# Residue replacements in a minibinder against restriction alleviation protein Lar

The target is restriction alleviation protein Lar.

Target sequence: MAFAVARTPDEALLYAELAPCEDCGALATEWKQGLTSVDGELAISYLAACPGCGAGRELLFGMPAQETAPGPFPTFGGEEPSEIFDAGQWLEIADNAARDVPIDDAAEAGRRLALARAAVDEVVKFIPAGEHAVPDDAFWTEQGSRLRAGEPGRFRLERLLVVRDSYRGDA

Starting binder sequence: RPLNEYFRRPVKSWREAVRTLRALFERDKNDPELKDLQYLVEPTPDGGFRLIAFSEEEREEIKHQ

Predicted structure:
Amino acid sequence: MAFAVARTPDEALLYAELAPCEDCGALATEWKQGLTSVDGELAISYLAACPGCGAGRELLFGMPAQETAPGPFPTFGGEEPSEIFDAGQWLEIADNAARDVPIDDAAEAGRRLALARAAVDEVVKFIPAGEHAVPDDAFWTEQGSRLRAGEPGRFRLERLLVVRDSYRGDA
Amino acid sequence: RPLNEYFRRPVKSWREAVRTLRALFERDKNDPELKDLQYLVEPTPDGGFRLIAFSEEEREEIKHQ
């Protein structure tokens, strides 16, 4: 059985920090990262104890076939689209990162805008070369599909590029 | 039950950690005592990563550390 690939540690950790506990819904922020063997293949593993109910948690990701060049946070992947967040989820990540950006903490504001911009770039990666909108098959979660259905115009390329450029931090 | 006897020096990057662990997995995959080992990749203060091996039996303990 193949696992969805986490392209970089930044992507895997972001997924882990947003994944609710199946038993109680709490989010864990203290993940131990590693590698484990499943069916004779290595997988990326994230381990934690749920802060809400104490249950042991494990998330497994497939190993990337291509290495992403190292870079500053956030570095989520190369040119290939994500396998662990769909396009709607990425746009919601961008929205949340850009919400209530602190005006009195320049380092945190810069971090939040860099995250928001990178997340919009991840939405754009779902658009095939020569196409102008995110295709239907880039939405495979209930969360992502709801955003697409409610706001389909946000997934056009020209709209995404304007939004991405707004997160550069230049006035 | 010390798990970390295999990995005493840090590696400098996540890429190097993955390459090292993949090589050990390939070496040990036919050894019934070693084929099911799991690994932590812990950041070190100097920016590198420490590799720690552990058994399936120790998995729950690791989750709660």

All structures and binding effects described here are computed, and none has been tested experimentally.

## 1. W14N

Following W14N in the binder's first helix, predicted binding is sharply reduced. W14 rests against target P9 and Q33, whereas the mutant cannot be placed reliably on the target. The small, polar asparagine probably cannot replace the broad surface of the indole ring.

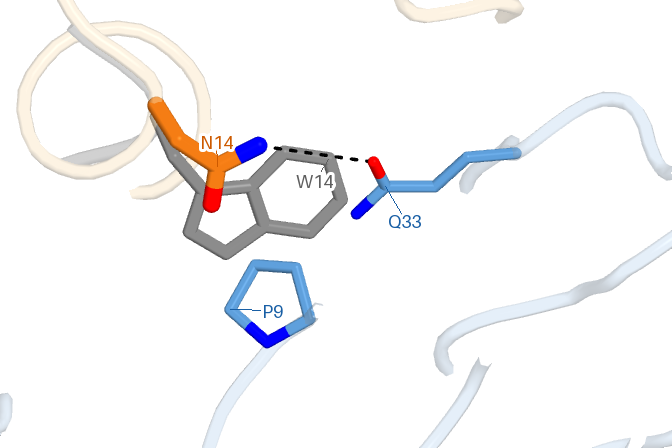
Binder W14N beside target P9 and Q33, with the old side chain gray, the new one orange and target residues blue. Dashes in these pictures mark polar contacts in a single prediction; only those that persist from model to model count as bonds in the text.

## 2. F25R, H64R and Q65R

Modeling F25R, H64R and Q65R together suggests much poorer binding. In the baseline, still the starting design, binder F25 contacts target S37 and L42, H64 engages target A49 and G54, and Q65 hydrogen-bonds through its backbone to target K32. The mutant has no dependable bound structure, and no single arginine can be blamed.

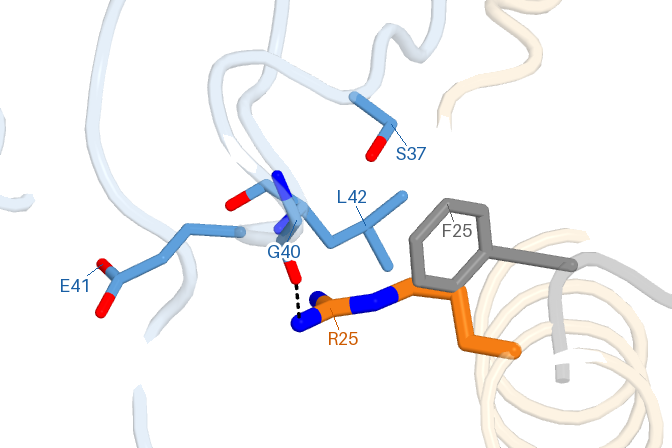
Binder F25R with target S37, G40, E41 and L42.

## 3. F25L, V41R and I62M

Here F25L, V41R and I62M greatly lower predicted binding. Besides removing the ring at binder position 25, they alter two residues whose backbones bond to the target, V41 to target Q33 and I62 to target K32. The mutant's placement is uncertain, and the three effects cannot be separated.

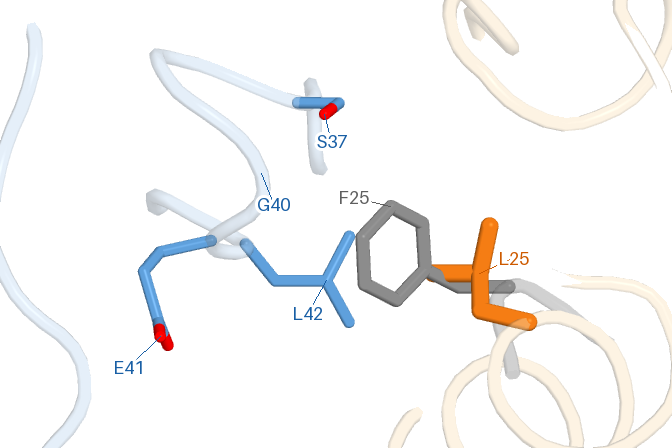
Binder F25L, laid onto the baseline pose, near target S37, G40, E41 and L42.

## 4. V41N

Checked in silico, V41N looks like a major downgrade. Binder V41, in the second strand, pairs backbone to backbone with target Q33, and the mutant yields no trustworthy complex. Valine favors strand geometry far more than asparagine does, so the replacement may destabilize this pairing.

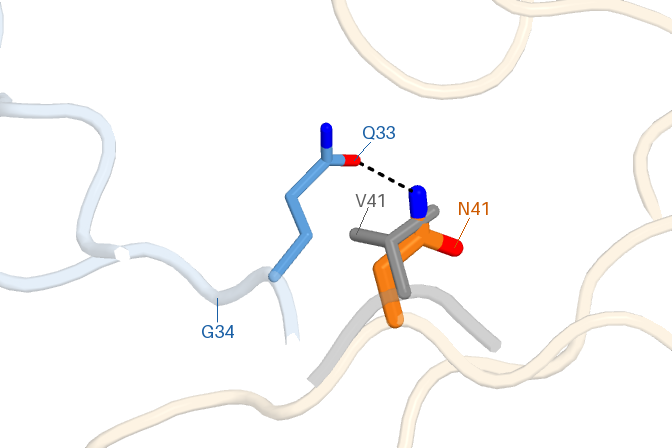
Binder V41N next to target Q33 and G34.

## 5. L21M

The next replacement, L21M, is predicted to hurt binding. Binder L21 lies against target L35 from the first helix, while the mutant's binding mode is unresolved. Both side chains are hydrophobic, so the branched shape of leucine may fit better than the longer, more flexible methionine.

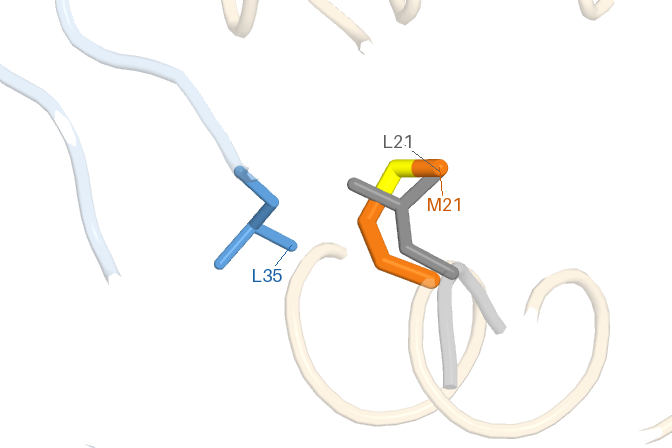
Binder L21M alongside target L35.

## 6. F25M

Under F25M, predicted affinity goes down. The ring of binder F25 covers target S37 and L42, and with methionine no reliable arrangement emerges. Hydrophobicity alone appears insufficient here, possibly because a flat, rigid ring matches the surface better.

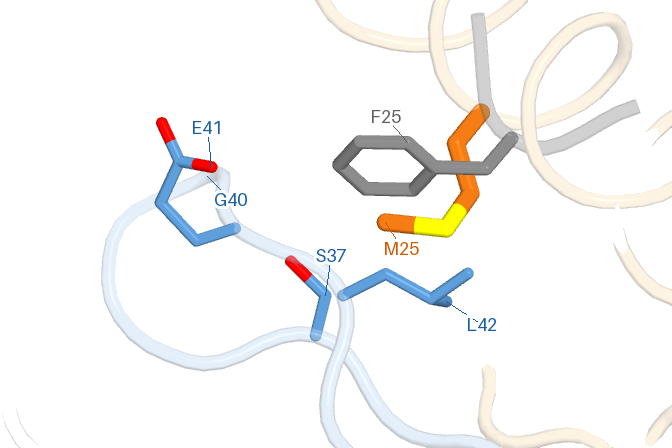
Binder F25M facing target S37, G40, E41 and L42.

## 7. R59K

Following R59K, predicted binding is greatly enhanced, and this mutant becomes the baseline. Binder R59, in the second helix, forms a salt bridge with target E58. Lysine keeps that bridge and also nestles against target L47 and E58, although binder L40 loses contact with target K32. The slimmer lysine may fit more closely than arginine while supplying the same charge.

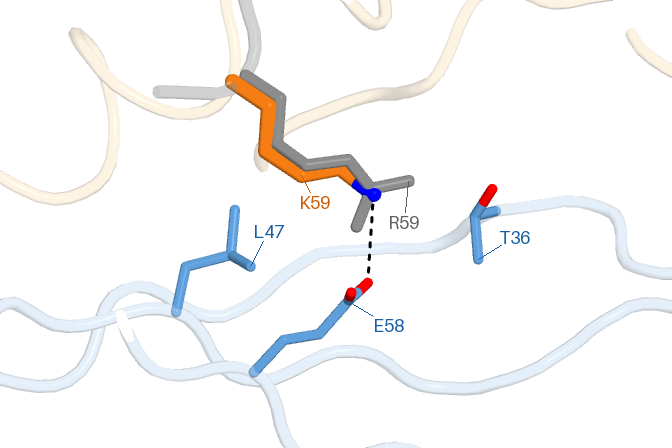
Binder R59K with target T36, L47 and E58.

## 8. F7P, R50D and K63I

Modeling F7P, R50D and K63I together suggests better binding, and all three join R59K in the baseline. Binder positions 7 and 50 make no persistent target contact before or after. Binder I63 keeps the lysine's contacts with target L47, A48 and G56, gives up target R57, and packs against target A49 in place of a backbone hydrogen bond.

Elsewhere, binder L40 regains target K32, and K59 loses its packing with target L47 and E58 but retains the salt bridge. Isoleucine plausibly suits the largely nonpolar patch, although the gain cannot be assigned to one replacement.

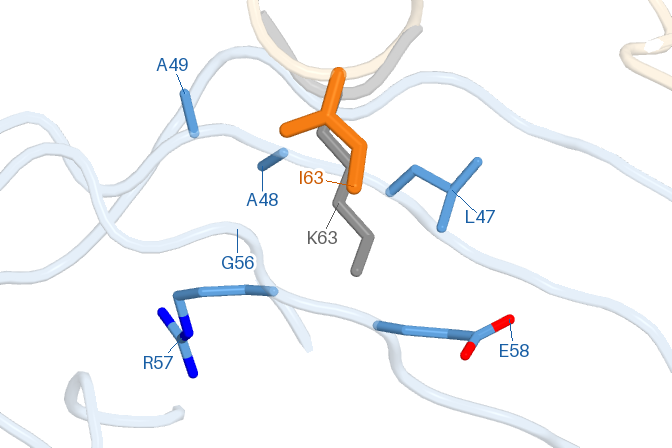
Binder K63I among target L47, A48, A49, G56, R57 and E58.

## 9. Y39R

Here Y39R strongly lowers predicted binding relative to the new baseline. Binder Y39 shares a backbone hydrogen bond with target L35, and the mutant has no well-defined position on the target. Arginine could in principle form the same bond, so that contact does not explain the loss.

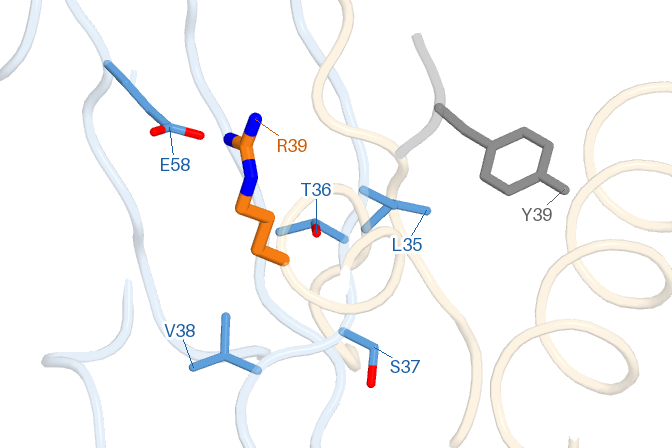
Binder Y39R, laid onto the baseline pose, near target L35, T36, S37, V38 and E58.

## 10. W14N

Checked in silico on the current baseline, W14N looks like a downgrade. Binder W14 now lies against target Q33 and L35, whereas asparagine makes no lasting contact. As in the first mutant, the loss of a large packing surface is the likely cause.

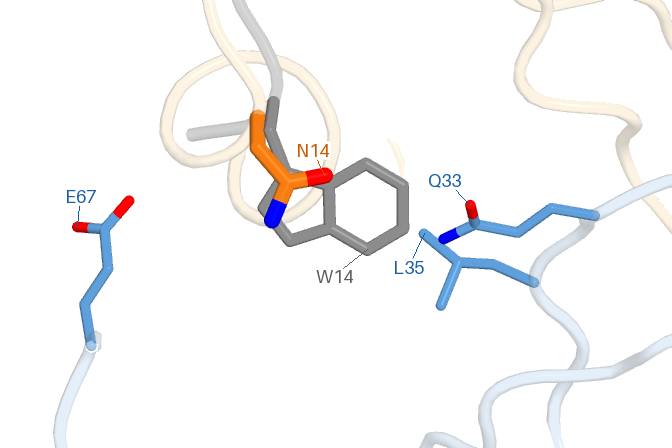
Binder W14N with target Q33, L35 and E67.

## 11. Y39L

The replacement Y39L is expected to hurt binding severely. The backbone bond to target L35 survives, binder L21 gains target L42, and binder F25 trades target T36 for G40. These modest shifts do not account for so large a loss. Since arginine also fares poorly, tyrosine may help hold the binder's strand in shape.

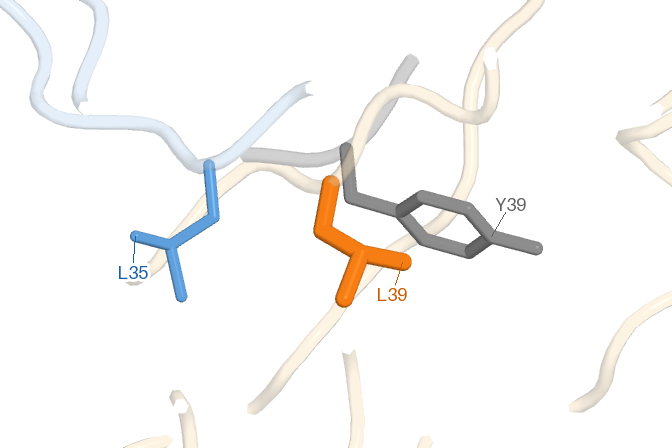
Binder Y39L beside target L35.

## 12. F25M, F54Y and K59R

Under F25M, F54Y and K59R, predicted affinity falls steeply. Binder M25 keeps target S37 and L42 but loses T36, and binder Y54 only grazes target L47, against which phenylalanine sits firmly. R59 preserves the salt bridge to target E58, while binder I62 loses its backbone bond to target K32. Mutants 6 and 7 suggest that F25M and K59R both contribute, but the share of F54Y is unknown.

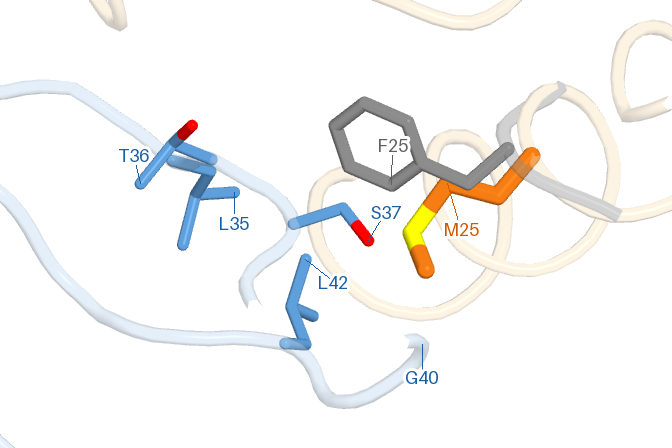
Binder F25M with target L35, T36, S37, G40 and L42.

## 13. P2R, R15K and Q38N

Following P2R, R15K and Q38N, predicted binding is essentially unaltered, and the baseline is kept. Binder position 2 has no stable target contact in either form. The salt bridge from binder R15 to target E67 dwindles to a marginal contact, while binder N38 hydrogen-bonds to target T36 where glutamine packs against it. These effects may be individually small or may cancel.

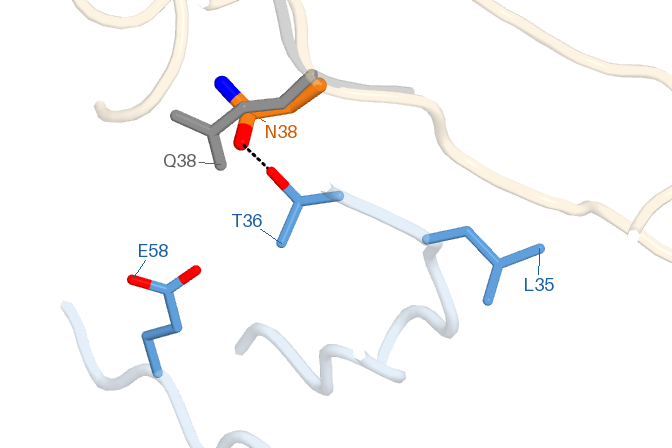
Binder Q38N near target L35, T36 and E58.

## 14. F25Y

Modeling F25Y suggests poorer binding. Binder F25 spans target T36, S37 and L42, but tyrosine retains only S37. The added hydroxyl may displace the ring, because it needs both room and a polar partner.

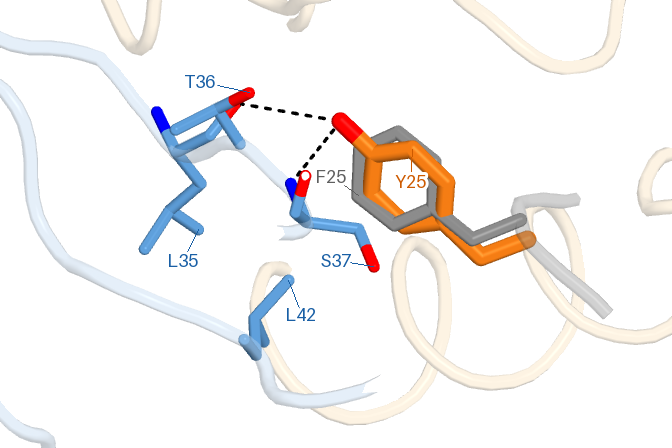
Binder F25Y facing target L35, T36, S37 and L42.

## 15. K59H

Here K59H lowers predicted binding. The salt bridge disappears, and histidine merely brushes target L47 and E58. Binder I62 loses its bond to target K32, and binder I63 loses target L47 while gaining a backbone bond to target A49. Histidine is shorter and mostly uncharged at neutral pH, which probably makes it a weaker partner for glutamate.

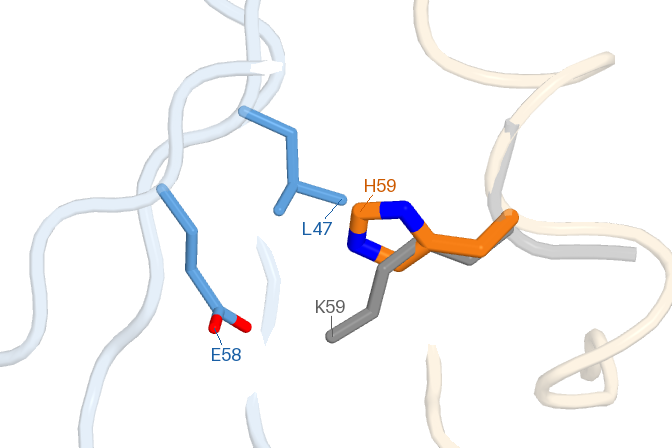
Binder K59H beside target L47 and E58.

## 16. W14F, V18L and Y39S

Checked in silico, the combination of W14F, V18L and Y39S looks like a large downgrade. In the baseline, binder W14 contacts target Q33 and L35, V18 contacts target L42 and M63, and Y39 pairs with target L35. No credible complex is obtained for the mutant. Other results at position 39 make Y39S a suspect, though it is not isolated here.

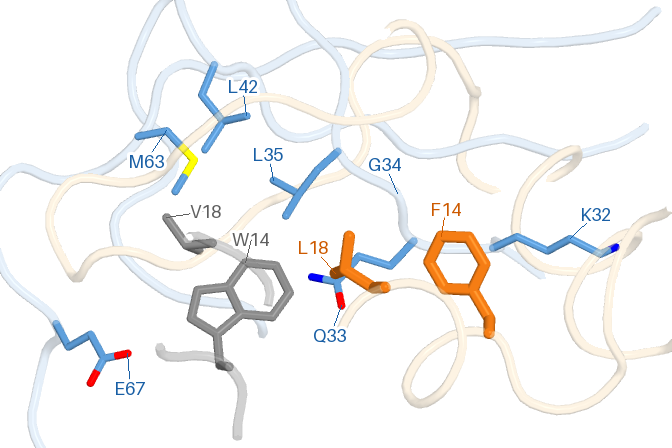
Binder W14F and V18L, laid onto the baseline pose, with target residues including Q33, L35, L42 and M63.

## 17. V41Y, F54A and I63E

The replacements V41Y, F54A and I63E are predicted to hurt binding greatly. Binder V41 pairs with target Q33 and lies against G34 and L35, while binder F54 and I63 both cover target L47. The mutant's bound arrangement is uncertain. Added bulk at 41, a missing ring at 54 and a charge on the nonpolar patch at 63 could each contribute.

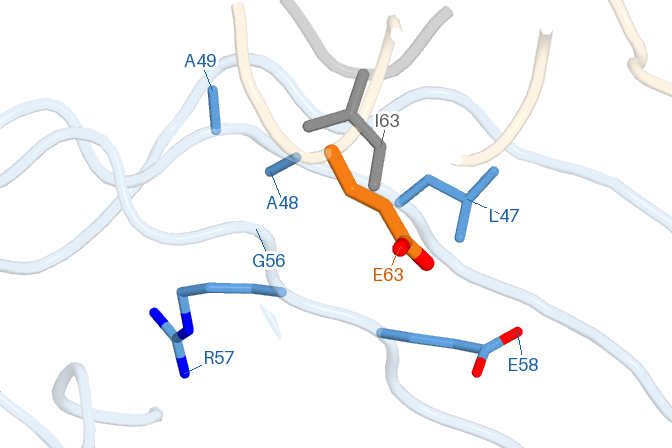
Binder I63E among target L47, A48, A49, G56, R57 and E58.

## 18. I62W

Under I62W, predicted affinity drops sharply. The backbone of binder I62 hydrogen-bonds to target K32, whereas tryptophan makes only glancing contact with that residue. The bulky indole may shift the end of the second helix out of bonding position.

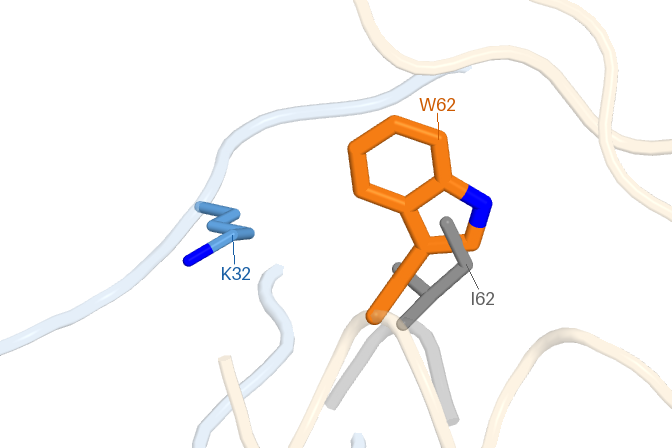
Binder I62W next to target K32.

## Final design and predicted preferences

The best design is mutant 8, which carries F7P, R50D, R59K and K63I and is predicted to bind far better than the starting design.

Final binder sequence: RPLNEYPRRPVKSWREAVRTLRALFERDKNDPELKDLQYLVEPTPDGGFDLIAFSEEEKEEIIHQ

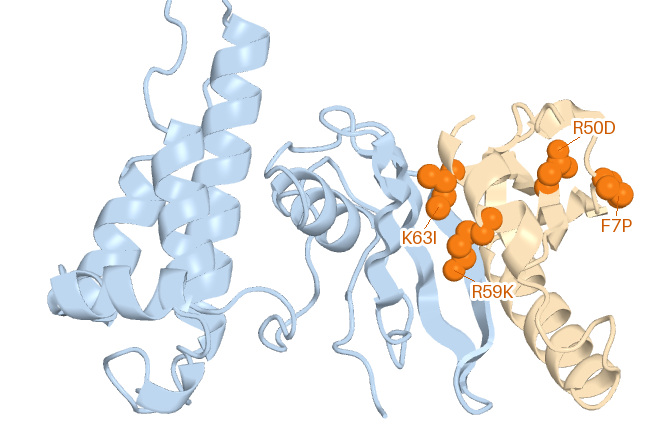
The final complex, with the target pale blue, the binder pale orange and side chains that differ from the start as orange spheres.

The predictions favor a binder strand that pairs with target Q33 and L35 through V41 and Y39. Although these bonds involve only backbone atoms, valine and tyrosine outperform the alternatives tried. Beside the strand, the first helix supplies hydrophobic side chains: a large aromatic W14 and a branched L21 on target L35, V18 on target L42 and M63, and the unsubstituted ring of F25 across target T36, S37 and L42.

On the strand's other side, the favored design covers target L47 with nonpolar F54 and I63 and keeps the backbone bond from I62 to target K32. Lysine at binder position 59, opposite target E58, is preferred over both arginine and histidine.

The single replacements argue against asparagine at binder position 14 or 41, methionine at 21, methionine or tyrosine at 25, arginine or leucine at 39, and tryptophan at 62.